# Substitutions in a minibinder against a DUF3224 protein

The target was a DUF3224 domain-containing protein from Pseudomonadota.

Target sequence: MLEFKLVTRPVDVKVTEVANVEGQTVMSGKMFGVAFFKDGRIAVKDFVNSSDLLKGSGPMFGYSTYTFDDGSSITARYAGAIKDGKAKGEYTILSGTGTYANATGTGGFESVQSGFKGAFLYDGRFIIKTP

Starting binder sequence: SKERFEEEVDKRLDELFELIAKNFGGLTKSQREQIMKFIMKILKKANKVQKSDDDVDEEEEEEAIKKIEKYQKKAKKMLS

Co-folded model of the target and the binder:
């Protein structure tokens, strides 16, 4: 099991308000992060997020690629929800490269308090199977 | 204003993240942990200003930027 802390920021995000549904927004776009793994590795996270929020709460999903300092990568889909400013989700590993070639597995994440609008913090994990 | 403060913090975080992405190879585990601690301190300072009820006075914003700059500089030294 890999455990990490993740800091993310928006890169190019669009928020669209839904006419005639008060407080409903659809958000999608590119985001970027840095993950600090308990084993001492760092990865950069390139990802696309989509969310469907009523007054800031609702489902979200996206696709993340974590690229480690040795060039290996993991690509995963995530799905979850945001509730009262706190996000929680689950990963499904889709593919990998280098050390993680043909990897499968699962994972999860939950938000940690940041409070600053420009950045989001998470505790995360992967349970990885390599052939 | 809070808007200008937030833009300044965003720029500094972007700069730091870019440096991390380019330069994190070769850092020791301890150095990487310290860089994470500096990022957390930056976010904590930014959050405190952003969560103020009303207009934060100009002096308080300026003081927070100086602190954030200090943490950014320490992290940049480790990444250079």

Every structure and binding outcome here came from a model's predictions, and none was measured at the bench.

## Glutamine 50 to lysine

Our first mutant changed binder glutamine 50 to lysine, and it ranked far lower than the starting design, our baseline. Gln50, in the second helix, had rested against target Phe116 and Lys117 and hydrogen-bonded to the Lys117 backbone. With lysine, the model could not place the binder reliably. A new positive charge beside Lys117 may have been unwelcome.

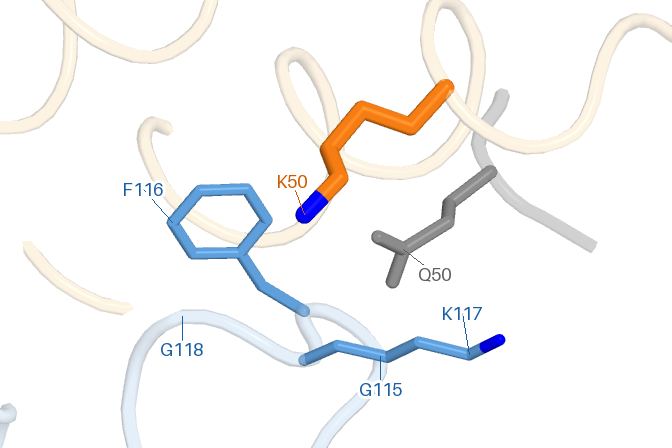
Glutamine 50 to lysine near target Phe116 and Lys117, with the old side chain gray, the new one orange and target residues blue. These views use one predicted model apiece and draw its polar contacts as dashes; a bond that most other predictions lack is treated as absent in the text.

## Phenylalanine 17 to tyrosine

With phenylalanine 17 changed to tyrosine, predicted affinity fell. Phe17 reached from the first helix to target Val7, Arg9, Phe32 and Val34, a largely hydrophobic patch. The mutant's pose was uncertain, but burying a hydroxyl there without a partner could have been costly.

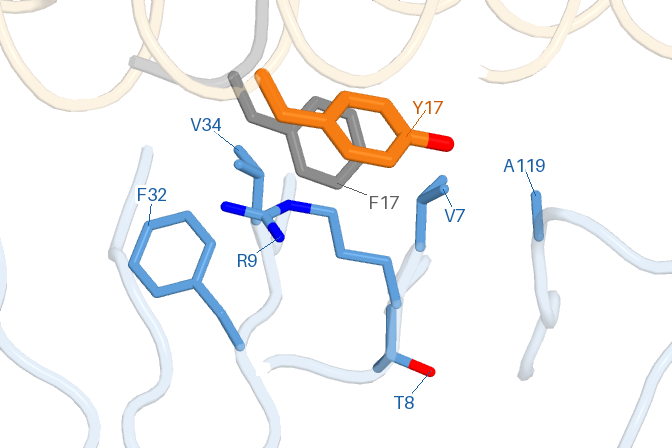
Phenylalanine 17 to tyrosine among target Val7, Arg9, Phe32 and Val34.

## Alanine 46 to valine

Changing alanine 46 to valine made the design less likely to bind, by the model. Ala46 had set its methyl group against target Phe116, and the mutant had no dependable pose. Valine is bulkier and less comfortable in a helix, and either property might have mattered.

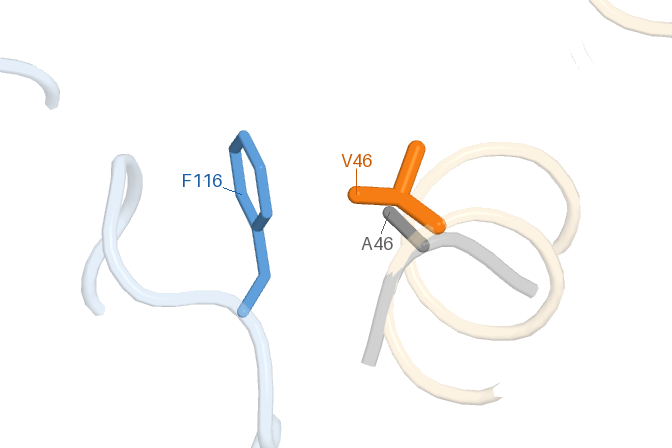
Alanine 46 to valine beside target Phe116.

## Glutamate 6 to serine, leucine 13 to arginine, leucine 43 to isoleucine

Next came glutamate 6 to serine, leucine 13 to arginine and leucine 43 to isoleucine, and this mutant ranked far lower. Glu6 had only grazed the target, but both leucines had touched its Phe116, and Leu43 also met its Ala119 and Leu121. No clear pose emerged. Charge or altered branching could have disturbed this hydrophobic cluster, though we could not separate the effects.

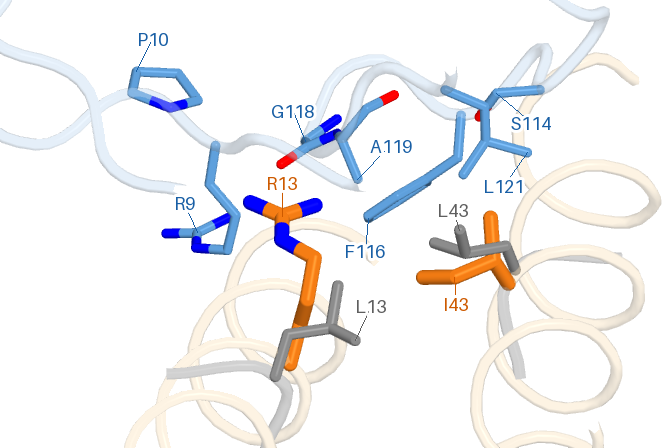
Leucine 43 to isoleucine and leucine 13 to arginine, overlaid on the earlier pose near target Arg9, Phe116 and Leu121.

## Phenylalanine 24 to leucine

When phenylalanine 24 became leucine, predicted affinity rose sharply. From the loop between the helices, Phe24 had contacted target Ile42, Phe68 and Asp69. Leucine kept those neighbors and added Ala43 and Val44, suggesting that a branched side chain settled in better than a flat ring. This mutant became the baseline.

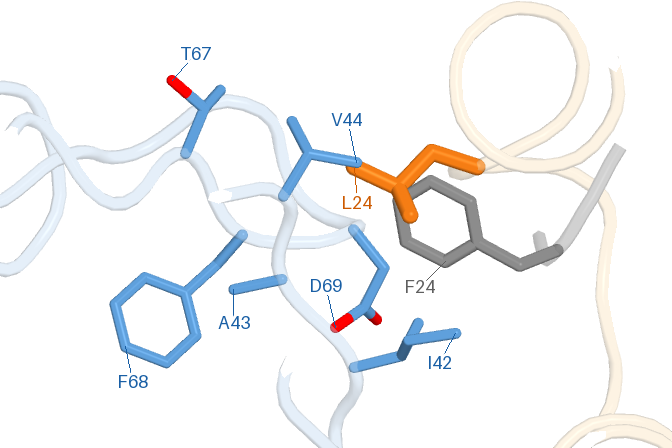
Phenylalanine 24 to leucine beside target Ile42, Ala43, Val44, Phe68 and Asp69.

## Phenylalanine 17 to tryptophan, leucine 24 to serine, arginine 32 to alanine

Together, phenylalanine 17 to tryptophan, leucine 24 to serine and arginine 32 to alanine left the design much less likely to bind, by the model. They enlarged the ring facing target Val34, removed the leucine against target Ile42, and deleted an arginine that paired with target Asp69. The placement became unreliable, and any of these substitutions could have been responsible.

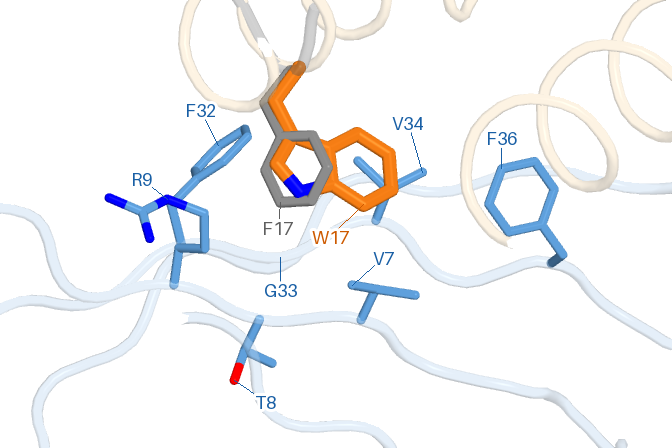
Phenylalanine 17 to tryptophan, overlaid on the earlier pose near target Val7, Arg9, Phe32 and Val34.

## Isoleucine 39 to valine

The isoleucine 39 to valine mutant ranked lower than the baseline. In the second helix, Ile39 had spanned target Val7 and Phe36, whereas valine, a carbon shorter, reached only Phe36. Binder Leu43 picked up Val7, but the smaller side chain probably left this hydrophobic surface less well filled.

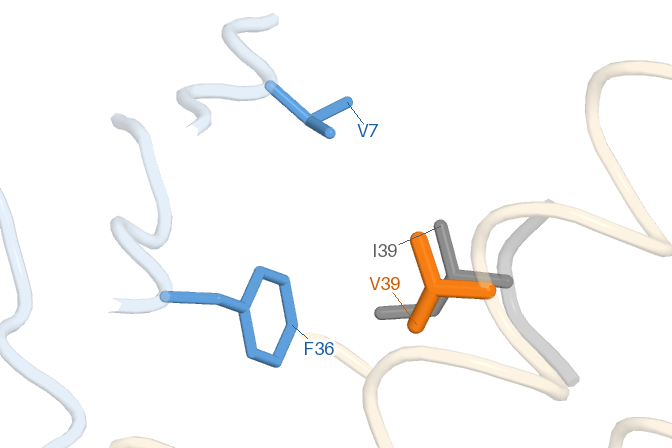
Isoleucine 39 to valine next to target Val7 and Phe36.

## Glutamate 6 to methionine, leucine 24 to tyrosine, asparagine 47 to valine

We then saw glutamate 6 to methionine, leucine 24 to tyrosine and asparagine 47 to valine, and predicted affinity fell steeply. In the baseline, Glu6 formed a salt bridge with target Lys117, Leu24 nestled by target Ile42, and Asn47 touched target Gly115. The mutant's pose was unresolved. A ring at 24 was a plausible culprit, given the earlier phenylalanine, but it was not tested alone.

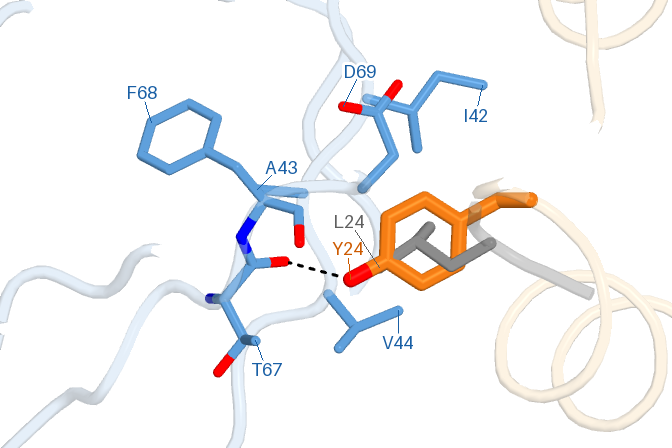
Leucine 24 to tyrosine near target Ile42, Val44, Phe68 and Asp69.

## Aspartate 10 to tryptophan

Aspartate 10 to tryptophan ranked far lower. Asp10, in the first helix, had made a salt bridge with target Arg9. Tryptophan gave up that pairing and spread across target Arg9, Phe116, Gly118 and Ala119, while binder Leu13 lost touch with Arg9 and Phe116. The large ring seemed to gain its contacts at its neighbor's expense.

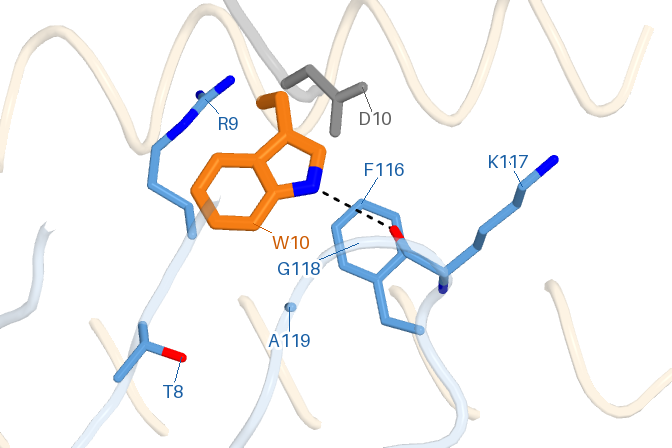
Aspartate 10 to tryptophan among target Arg9, Phe116, Gly118 and Ala119.

## Aspartate 10 to threonine, lysine 29 to arginine, glutamine 50 to serine

Combining aspartate 10 to threonine, lysine 29 to arginine and glutamine 50 to serine made the design far more likely to bind, by the model. Thr10 lost the salt bridge but still touched target Arg9 and added Phe116 and Gly118. Arg29 lay against target Gly40, as lysine had. Ser50 kept target Phe116 while releasing Lys117, and binder Asn47 gained a hydrogen bond to the Phe116 backbone.

Smaller or uncharged side chains may have suited this target loop, although no substitution could take the credit alone. All three went into the new baseline.

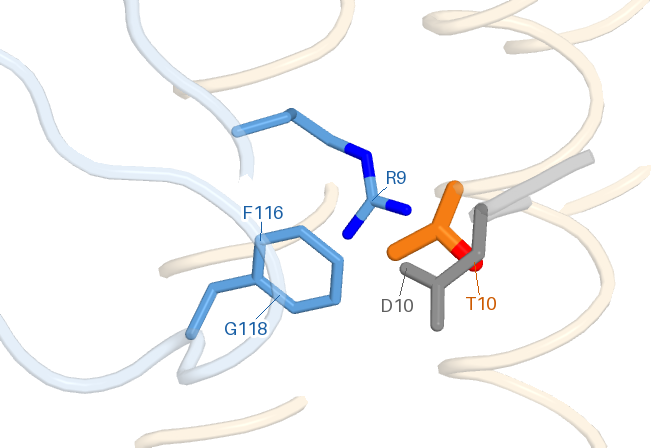
Aspartate 10 to threonine beside target Arg9, Phe116 and Gly118.

## Asparagine 47 to glycine

Asparagine 47 to glycine left predicted affinity about the same, so the baseline stayed. Asn47 had contacted target Gln113 as well as hydrogen-bonding to Phe116, while glycine merely brushed the loop. That newly gained hydrogen bond was apparently dispensable.

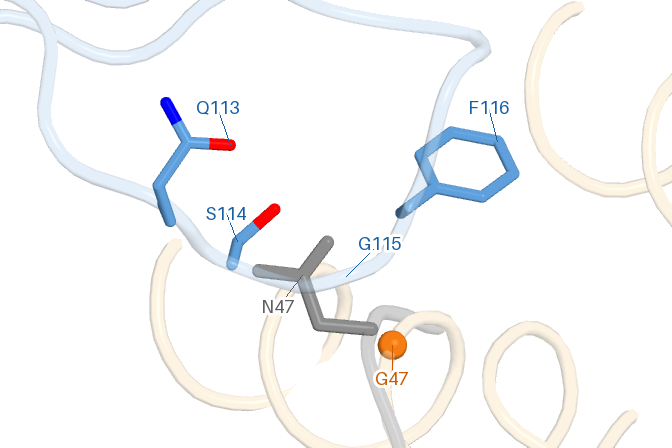
Asparagine 47 to glycine along target Gln113, Ser114, Gly115 and Phe116.

## Glutamate 6 to aspartate, isoleucine 20 to threonine, leucine 27 to glutamate

A mutant carrying glutamate 6 to aspartate, isoleucine 20 to threonine and leucine 27 to glutamate ranked far lower. Glu6 had lain against target Phe116 and Gly118, Ile20 had covered target Val34, and Leu27 had skimmed target Ile42. The model found no convincing arrangement. Polar groups facing hydrophobic residues could explain that, but the individual costs remained unknown.

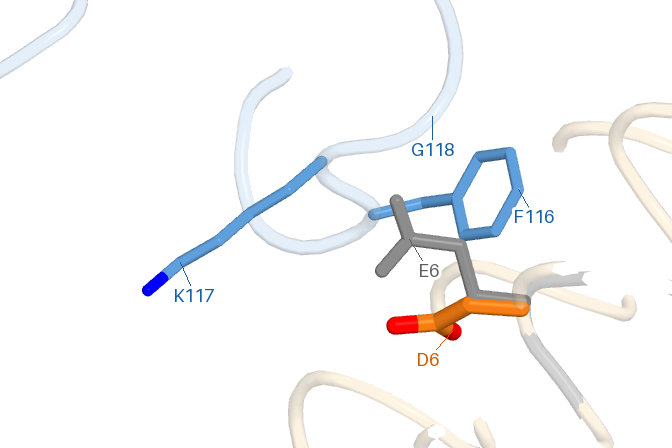
Glutamate 6 to aspartate, overlaid on the earlier pose near target Phe116, Lys117 and Gly118.

## Phenylalanine 17 to leucine

By the model, changing phenylalanine 17 to leucine made binding less likely. Leucine retained target Val7, Arg9 and Val34 but no longer reached Thr8 or Phe32. Taken with the tyrosine result, this suggested that the site favored both the reach of a ring and a nonpolar tip.

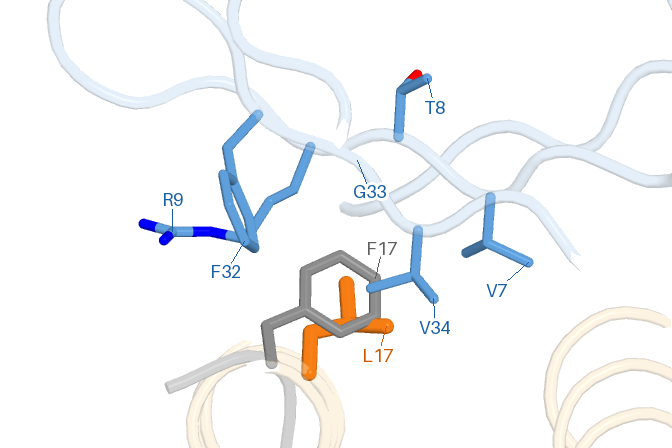
Phenylalanine 17 to leucine among target Val7, Thr8, Arg9, Phe32 and Val34.

## Arginine 32 to methionine

Predicted affinity fell a long way with arginine 32 to methionine. Arg32, in the second helix, had leaned on target Ile42, hydrogen-bonded to the Gly40 backbone and formed a salt bridge with Asp69. Methionine offered length without the charge or hydrogen-bond donors, which probably explained why its pose was uncertain.

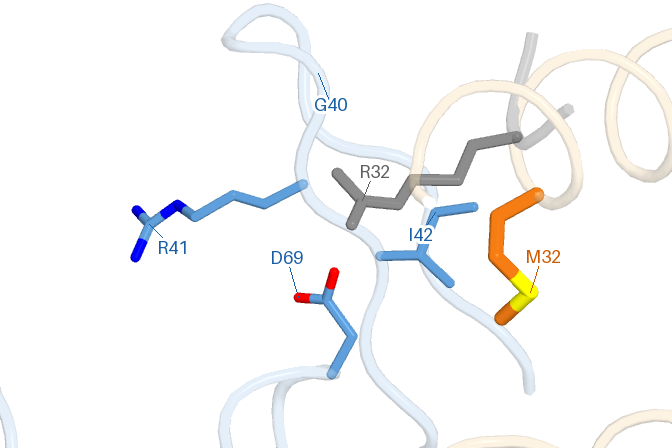
Arginine 32 to methionine near target Gly40, Ile42 and Asp69.

## Aspartate 57 to proline

The aspartate 57 to proline mutant ranked about level with the baseline and was not kept. Neither side chain consistently met the target. The position lay in a binder loop away from the interface, where proline's rigid backbone was presumably easy to accommodate.

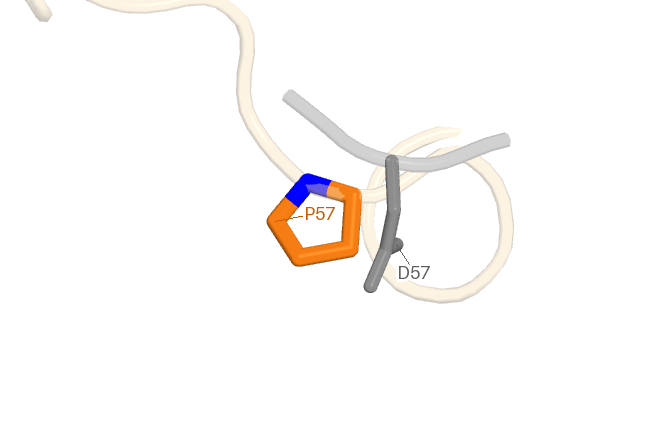
Aspartate 57 to proline, with no target residue close enough to be drawn.

## Threonine 10 to lysine, leucine 13 to methionine, isoleucine 39 to methionine

With threonine 10 to lysine, leucine 13 to methionine and isoleucine 39 to methionine, the design was about as likely to bind, by the model. Lys10 lost target Phe116 and brought its charge near target Arg9. Met13 made only glancing contacts, where leucine had touched Arg9. Met39 reached target Val7 as well as Phe36. Gains and losses may have canceled, and the baseline stood.

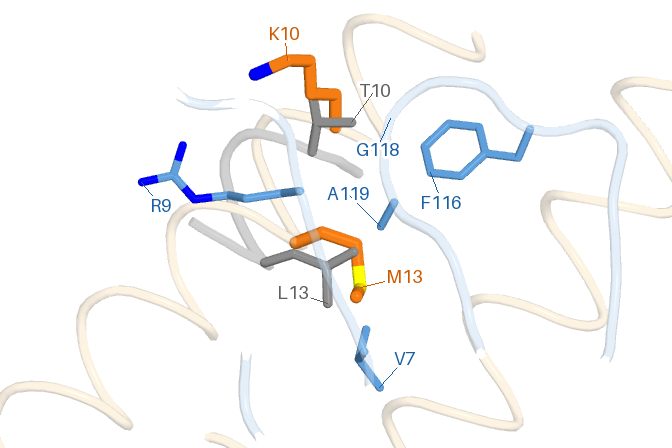
Threonine 10 to lysine and leucine 13 to methionine near target Val7, Arg9, Phe116 and Gly118.

## Alanine 46 to proline

Replacing alanine 46 with proline sent the mutant far lower in the ranking. The position lost its contact with target Phe116, as did binder Thr10, while the backbone of binder Leu43 formed new hydrogen bonds to the target loop. Proline lacks the backbone hydrogen that a helix needs, so it likely distorted this stretch. Like valine, it was a poorer helix former than alanine.

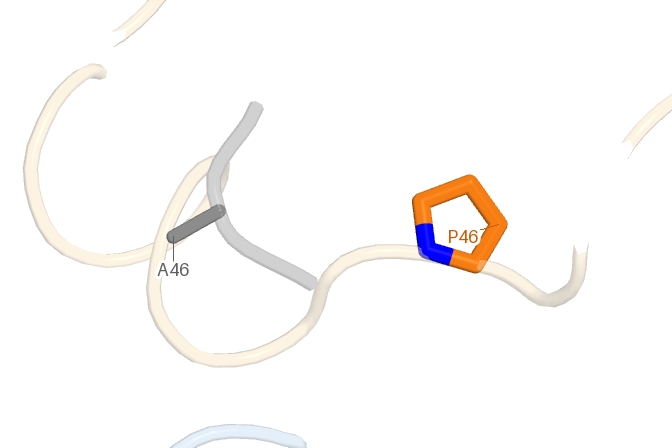
Alanine 46 to proline, with the old binder overlaid on the new pose and no target residue near enough to be drawn.

## Serine 50 to asparagine

Serine 50 to asparagine hardly moved predicted affinity, and serine was retained. Asparagine kept the contact with target Phe116 and added a hydrogen bond to the Gly115 backbone, with no net benefit. The position seemed to accept different neutral polar side chains, in contrast to the earlier lysine.

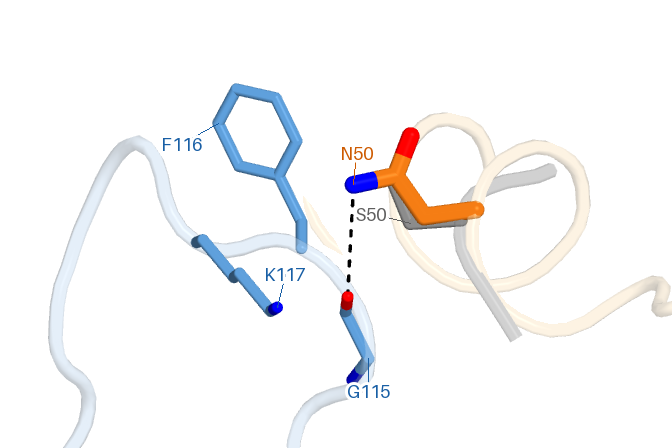
Serine 50 to asparagine beside target Gly115, Phe116 and Lys117.

## Arginine 32 to tryptophan

Arginine 32 to tryptophan made the design much less likely to bind, by the model. The ring still lay against target Ile42, but the Gly40 hydrogen bond and Asp69 salt bridge were gone. As with methionine, hydrophobic bulk apparently could not replace those polar interactions.

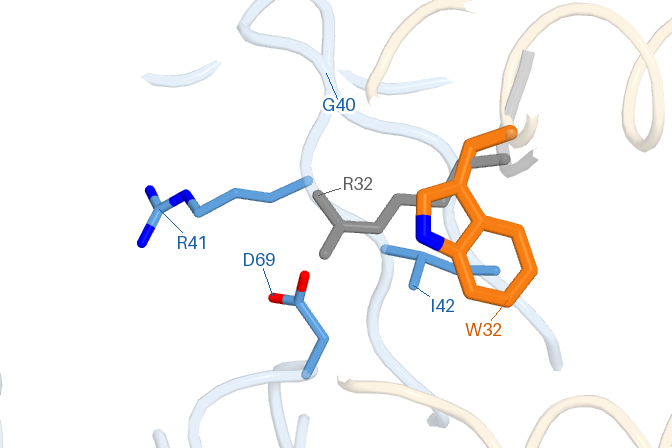
Arginine 32 to tryptophan near target Gly40, Ile42 and Asp69.

## What the predictions favored

The best design carried phenylalanine 24 to leucine, aspartate 10 to threonine, lysine 29 to arginine and glutamine 50 to serine. It ranked far higher than the start, and its interface was predicted with confidence.

Final binder sequence: SKERFEEEVTKRLDELFELIAKNLGGLTRSQREQIMKFIMKILKKANKVSKSDDDVDEEEEEEAIKKIEKYQKKAKKMLS

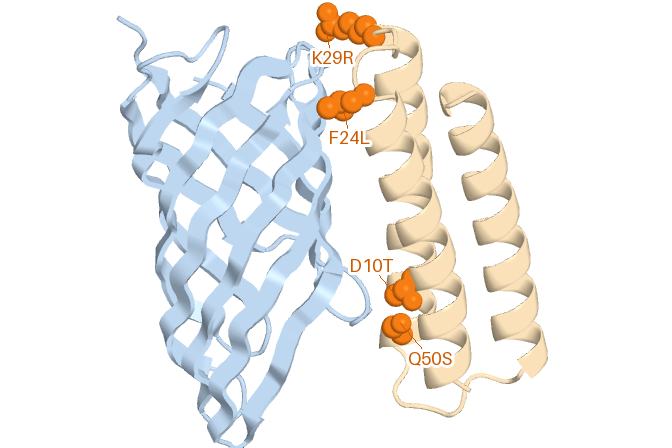
The final complex, with the target pale blue, the binder pale orange and side chains that differ from the start as orange spheres.

Along the target's strands, the predictions favored well-fitted hydrophobic side chains. Binder position 17 did best with phenylalanine, against target Val7, Phe32 and Val34, and position 24 with leucine, against target Ile42, Val44 and Phe68. At 39, facing target Phe36, isoleucine outranked valine. Beside this hydrophobic surface, binder Arg32 supplied the clearest polar anchor, engaging target Asp69 and the Gly40 backbone.

Around target Phe116, the predictions favored alanine at binder position 46 and a neutral polar residue at 50. Threonine served at 10 as part of a combination, while positions 47 and 57 tolerated the substitutions tried. The choices to avoid, by the model, were lysine at 50, tryptophan at 10, valine or proline at 46, tyrosine or leucine at 17, and a hydrophobic replacement for Arg32.